Design review of a nanobody against a Micrococcus YciI family protein

Target sequence, possibly one domain of the protein: MSLYLITVWHAPGVHATGAAYQSPEEMQIAHERVSAYNAMLQNAGAFVGAGGLMPPEEALVVDATAAEGPEKASTAAEVRGGILARGDLQMGGFWIVEAPDDAGARTYAAEASFACGQPVELRRLQG

Starting nanobody sequence: DVQLVESGGGLVQPGGSLRLSCAASESISGILFMAWYRQGPGEQRELVAVISKLGSTAYADSVKGRFTISRDNAKNMVYLLMSNLRPEDTAVYYCNRFNSAPWGQGTQVTVSS

Predicted starting complex, target first:
């Protein structure tokens, strides 16, 4: 058994407008599917965690890599608004699941993608 | 398009049991989710039970412990075994690919003395 991270990605600006879905009905369908998907993961003993993220405009980048020791890290940290890795897509949500192998994890990722109606990225956690 | 035909509904007394069947026109073995929904009089259609390709299930709280969804990929069938039925279970029941159009005709379940 290994842990896997499944992340949901959207075009920029989608979180603020709700434009990830073509209609309120499609959004409601996705919410219902995701709720049931989470319950199915729990019933299978595969659910570790999940969450939807607030818009990336609310994100903070926190960097203490220039601090001179642990007792100064919190006060020496640089903090700025926005996301760290800018690009064509922004993370909107995630799952952490437990699967027996990569094939099982790919099936969980396909199910997550179908349930939420959005593309997902599947990455295995270091053991 | 996979066509889904529901059957097995009827009139039953409170506490009774029914098994609903859903016949698929094509193989369901690769379909990620198969689900049962219901729509009572004057109500919106609601998810009752869902089963994944891997066999994991989830149920609405109102039916948990009383209903069992299953799938038989070899027969292209999905089932809903309903036990200890209550008047509140009265509805048209639909089999669907997890709230994806098109919807079938459904099968009427009526729980009444």

The site is a helical surface spanning target residues I29 to A44 and G104 to F114. The nanobody meets it with L32 and F33 in CDR1, V50 to A58 in CDR2, and F98 to S100 in CDR3, numbered sequentially along the chain. All structures and binding effects here are computed predictions, not experimental findings. Substitutions are always in the nanobody, and each variant is compared with the parent sequence, the best design up to that point.

L54P with N99D is predicted to destabilize the complex greatly, leaving no reliable pose. In the parent, L54 rests on target T107 and Y108, while N99 touches target I29 and hydrogen-bonds to R33 through backbone. Proline may distort CDR2, and aspartate may be repelled by target E32.

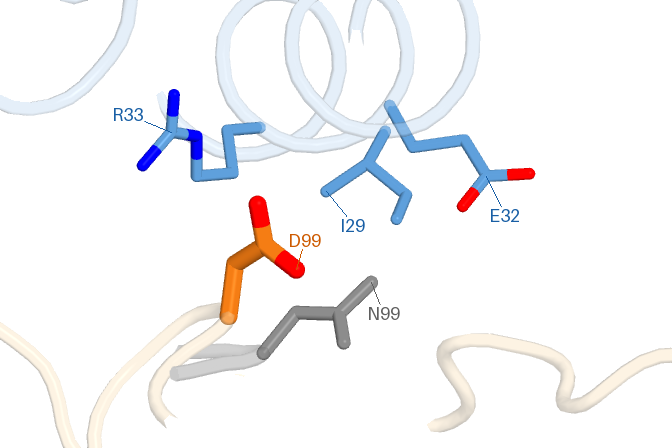
N99D near target I29, E32 and R33, with the old side chain gray, the new one orange and target residues blue. Throughout, dashed lines are the polar contacts of just the one model drawn; the discussion ignores those that don't recur across predictions.

R97N with F98M is superior by the score, and becomes the parent sequence. Position 97 only grazes target F114 either way. M98 keeps the backbone hydrogen bond to target R33 and the packing on R33 and F114, trading A36 for E32. Binder L47 also reaches target E32, while N99 loses its bond to R33. Flexible methionine may fit more easily than a ring, though neither substitution is tested alone.

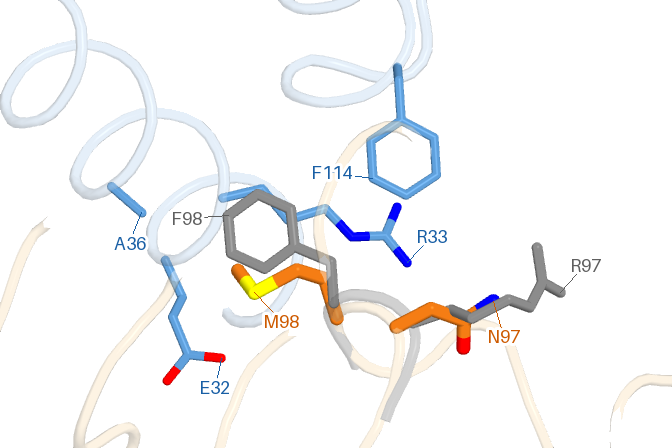
F98M and R97N with target E32, R33, A36 and F114.

The combination L32V, F33E, V50R and S52P is far inferior, with no dependable binding mode. Parent L32 covers target A110, E111 and F114; F33 lies against target Y37, M40, E111 and F114; V50 and S52 both touch target M40. Burying charges in this largely nonpolar patch is probably costly.

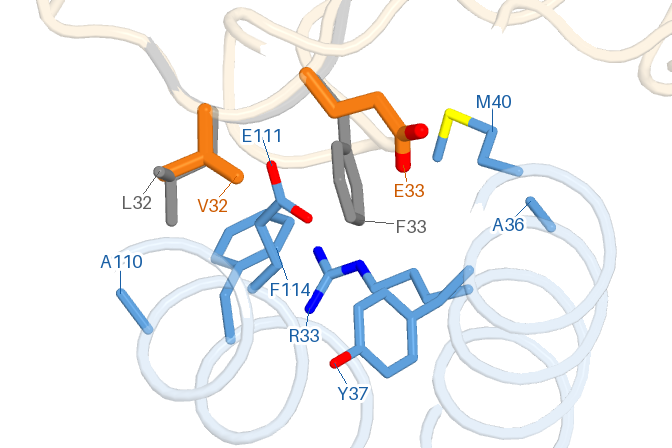
F33E and L32V, overlaid on the parent pose, with target M40, E111 and F114.

L54Y plus S100K scores far below the parent, and the model cannot place it confidently. The substitutions replace a leucine on target T107 and a serine hydrogen-bonded to target R33. Tyrosine may be too bulky, and lysine brings positive charge toward an arginine.

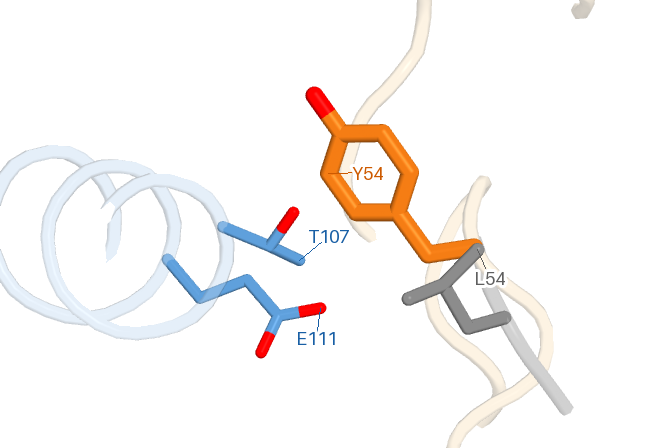
L54Y beside target T107 and E111.

Pairing L32R with I51V is predicted to destabilize the complex severely, and the pose becomes uncertain. Binder I51 hardly reaches target M40, so suspicion falls on L32R. Although arginine could pair with target E111, it seems a poor replacement for leucine over A110 and F114.

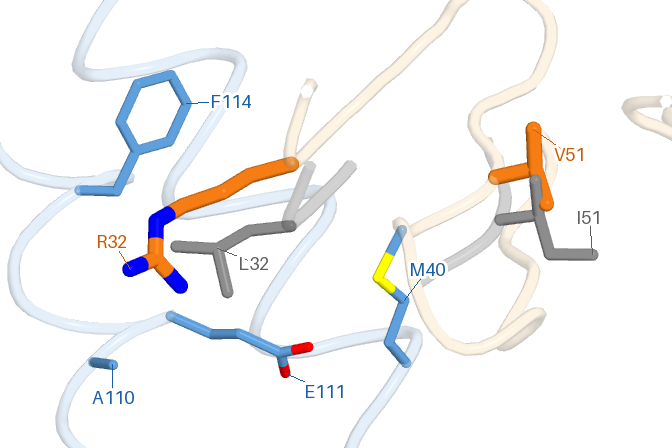
L32R and I51V with target M40, A110, E111 and F114.

F33Y with S100A is also far inferior and yields no trustworthy pose. Tyrosine adds a hydroxyl to the ring lying by target M40 and F114, where it may lack room or a partner. Alanine removes the hydroxyl available to target R33.

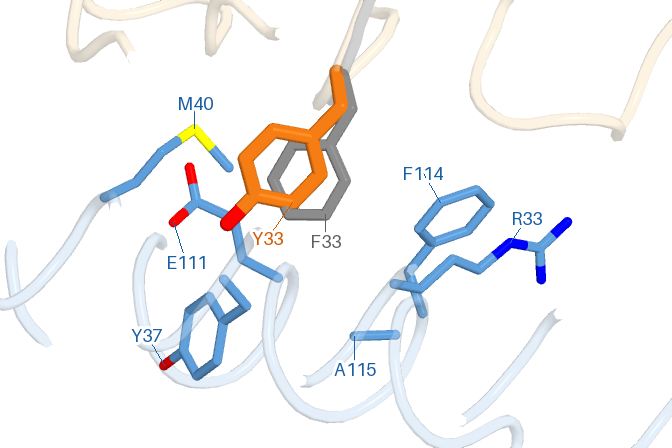
F33Y, overlaid on the parent pose, among target Y37, M40, E111 and F114.

For F33N with S100Q, the score falls steeply and no clear docking emerges. Small, polar asparagine probably cannot replace the ring's cover of target M40 and F114, and glutamine may overreach the serine's bond to target R33.

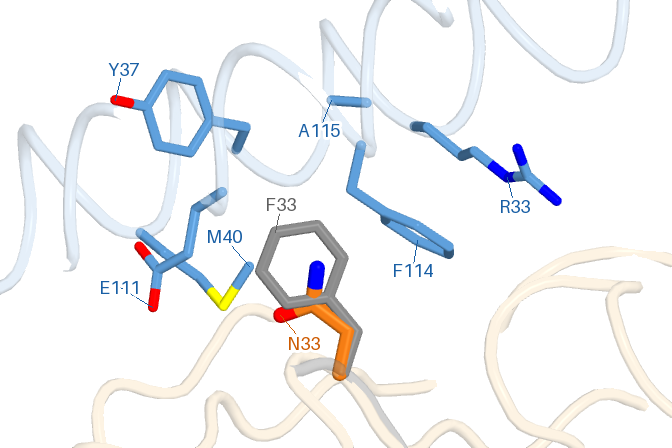
F33N, overlaid on the parent pose, with target Y37, M40, E111 and F114.

Together, L32W, T57I, N99F and S100N leave the score about level, so the parent stays. W32 covers the same target residues as leucine, and I57 retains the backbone hydrogen bond to target N43. F99 only brushes target I29, and N100 loses the bond to target R33. Binder F33 shifts from target Y37 toward R33 and A115, L47 leaves target E32, and S52 gains a hydrogen bond to target E111. Gains and losses may cancel.

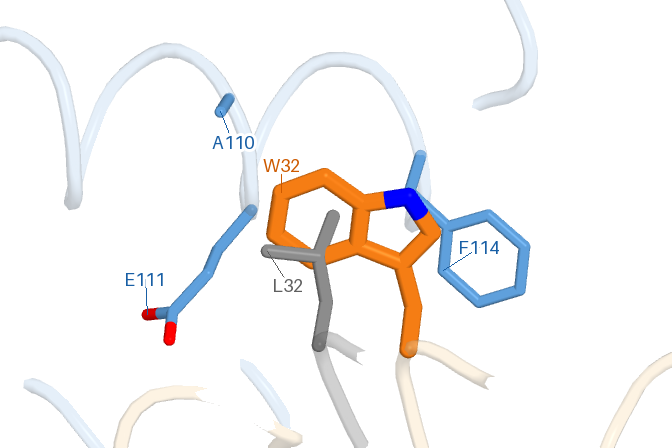
L32W against target A110, E111 and F114.

V50F with S100M is predicted to be strongly destabilizing, with no settled pose. Binder V50 sits against target M40, where a ring may not fit, and methionine cannot reproduce the serine's hydrogen bond to target R33.

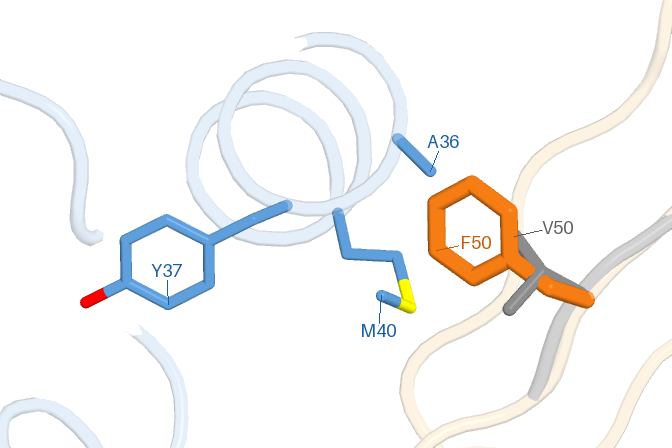
V50F, overlaid on the parent pose, near target A36, Y37 and M40.

V50I with T57V is far inferior by the score and cannot be positioned reliably. Position 57 binds target N43 through backbone and has already accepted isoleucine. This points tentatively to position 50, where even one extra carbon may crowd target M40.

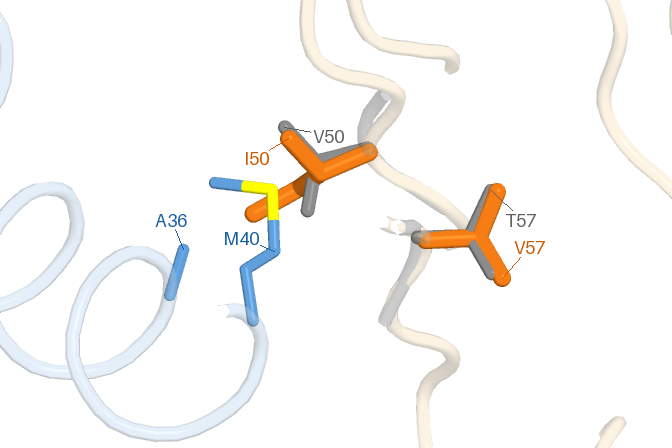
V50I and T57V, overlaid on the parent pose, with target A36 and M40.

V50W with S56G brings a large drop in score and an unresolved binding mode. Both original residues touch target M40. Tryptophan probably overfills the space, while glycine removes a side chain and may loosen CDR2.

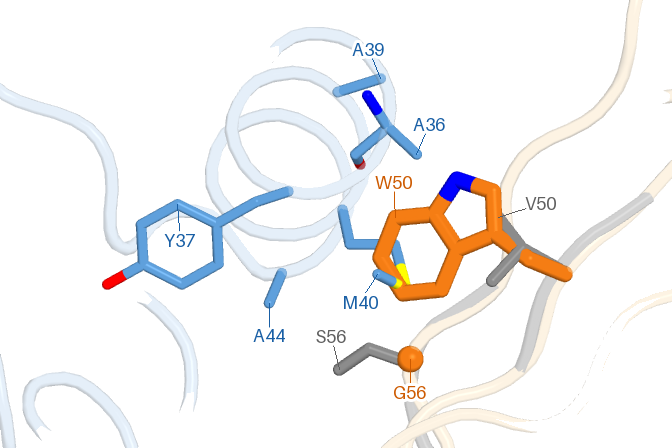
V50W and S56G, overlaid on the parent pose, with target A36, M40 and A44.

F33M with A58L is predicted to destabilize the complex. M33 keeps target Y37 and F114 but loses M40 and E111. L58 spreads from target A39 onto A36 and M40, and binder N99 regains its backbone bond to target R33. These additions apparently fail to offset the loss at position 33, or the leucine itself crowds the helix.

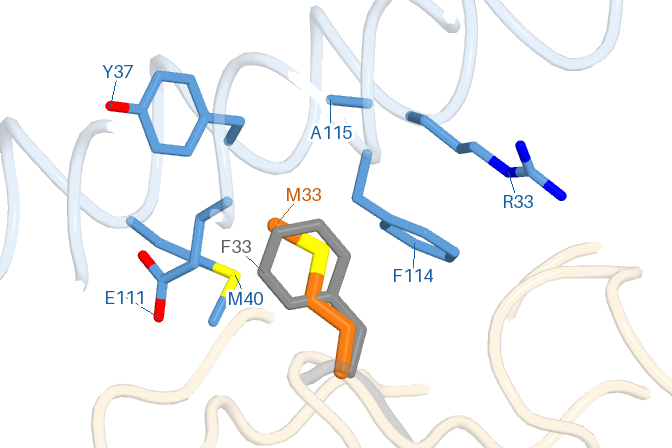
F33M with target Y37, M40, E111 and F114.

S56Y plus S100N ranks far beneath the parent, without a credible pose. Since N100 was tolerated in another combination, the likelier cause is a large tyrosine replacing the serine against target M40.

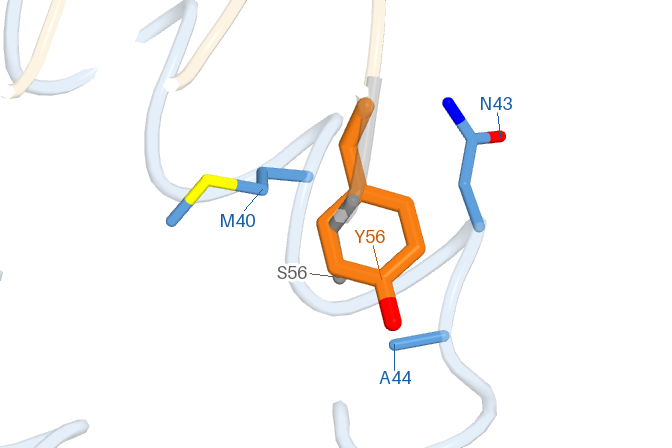
S56Y beside target M40, N43 and A44.

The set S56N, T57F, A58S and M98F has little net effect on predicted stability and is not kept. Position 56 moves from target M40 to A44, F57 preserves the backbone bond to target N43, and S58 only skims the helix around A39. F98 trades target E32 back for A36, and binder N99 again bonds to target R33. Either hydrophobic residue seems workable at 98.

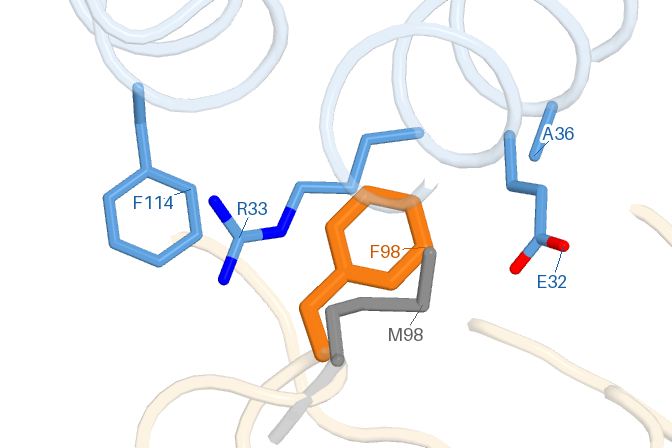
M98F with target E32, R33, A36 and F114.

S52Q, L54K, S56G and S100W together are much inferior, and their placement is uncertain. They alter both serines on target M40, the leucine on T107 and the serine bonded to R33. Crowding and lost packing are plausible, but no single cause can be picked out.

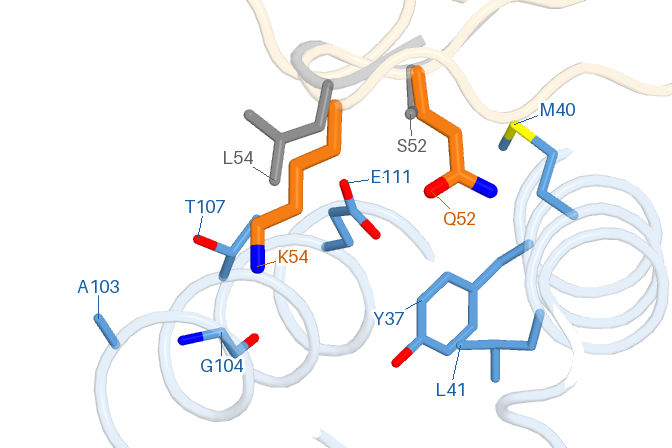
S52Q and L54K, overlaid on the parent pose, with target M40, T107 and E111.

Combining V50Y, T57L, A58M and M98Q is expected to destabilize the complex heavily; no convincing pose remains. Larger side chains at 50 and 58 may collide with target M40 and A39, while glutamine puts a polar amide where methionine packed on target F114.

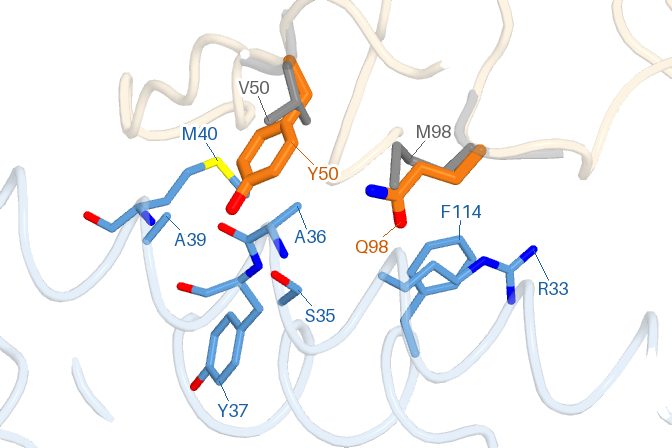
M98Q and V50Y, overlaid on the parent pose, with target R33, M40 and F114.

M98E with N99L scores far worse and gives no well-defined complex. Glutamate could attract target R33, but it replaces a nonpolar contact with F114 and approaches acidic E32. That seems a likelier problem than leucine by target I29, since position 99 has tolerated phenylalanine.

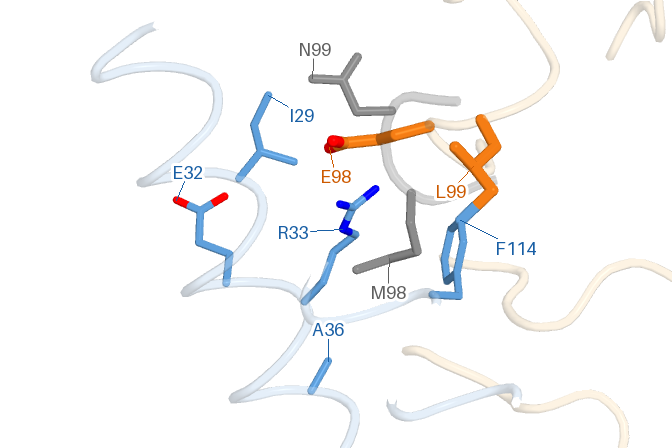
M98E and N99L with target I29, E32, R33 and F114.

K53A with T57S is predicted to stabilize the complex and is carried forward. K53 scarcely contacted target E111, whereas A53 makes a backbone hydrogen bond to it; S57 keeps the bond to target N43. Binder S56 gains a hydrogen bond to the backbone of target M40, M98 reaches target A36, and S100 reaches target F114. The smaller side chains may let CDR2 settle closer.

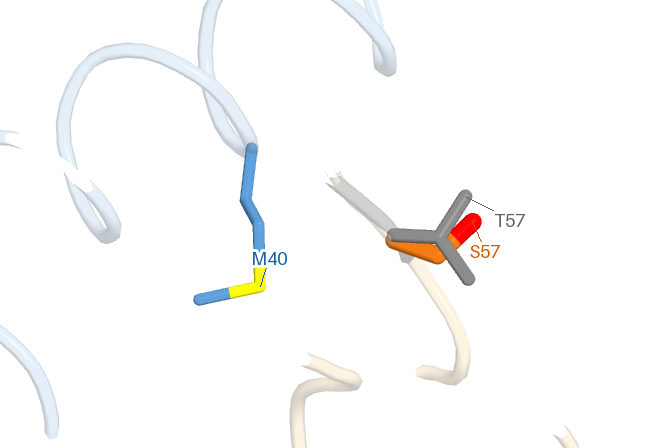
T57S near target M40.

F33L, S56P, S57T and N97R together are superior by the score and are adopted. L33 holds target M40 and E111 but releases Y37 and F114. P56 gives up the serine's hydrogen bond and packs on target M40, A44 and Y108, possibly also stiffening the loop. The restored T57 still bonds to target N43, and R97 remains marginal. Binder S52 gains a hydrogen bond to target E111, L54 reaches target G104, and A58 reaches target M40. Meanwhile, binder L32 leaves target F114, and binder Y37 and L47 leave target E32. Broader CDR2 contact may outweigh these losses, but the substitutions cannot be credited separately.

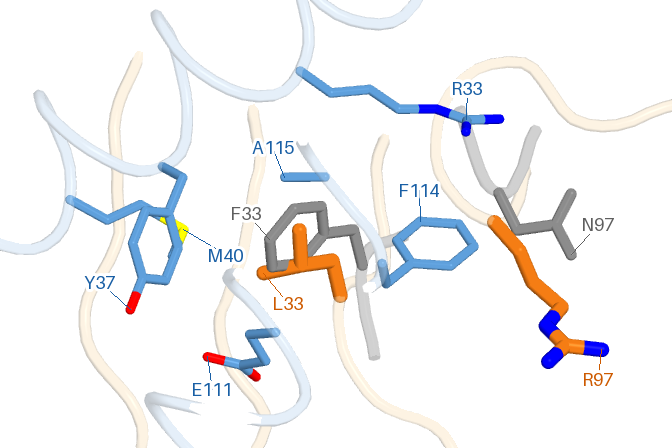
F33L and N97R with target R33, Y37, M40, E111 and F114.

This is the best design overall, far superior to the start by the score and with a confidently modelled interface. It retains F33L, K53A, S56P and F98M.

Final sequence: DVQLVESGGGLVQPGGSLRLSCAASESISGILLMAWYRQGPGEQRELVAVISALGPTAYADSVKGRFTISRDNAKNMVYLLMSNLRPEDTAVYYCNRMNSAPWGQGTQVTVSS

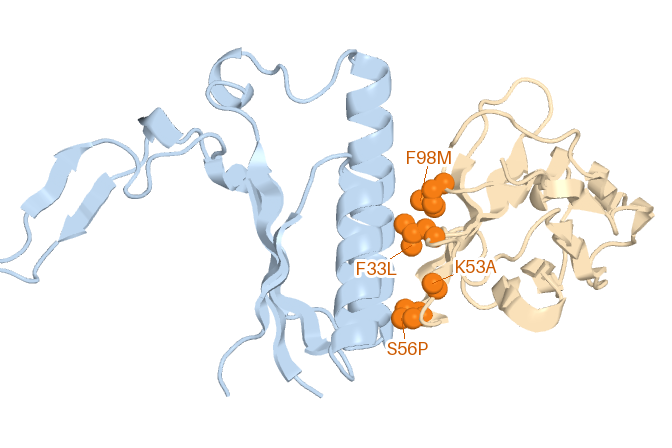
The final complex, with the target pale blue, the nanobody pale orange and side chains that differ from the start as orange spheres.

The predictions favor a close, mostly nonpolar fit around target M40, supplied by binder L33, V50, S52, P56 and A58. Hydrophobic residues suit binder position 32 over target A110, position 54 over T107 and Y108, and position 98 against R33 and F114. Small S52 and A53 provide hydrogen bonds to target E111, and CDR3 bonds to target R33 through backbone and S100. Position 57 binds target N43 through backbone and accepts varied side chains.

The predictions argue against enlarging V50, placing polar or charged groups at 33 or 98, and introducing charge at 32 or 54. Leucine at 54 and serine at 100 are the cautious choices. Because every variant combines substitutions, these preferences remain inferences.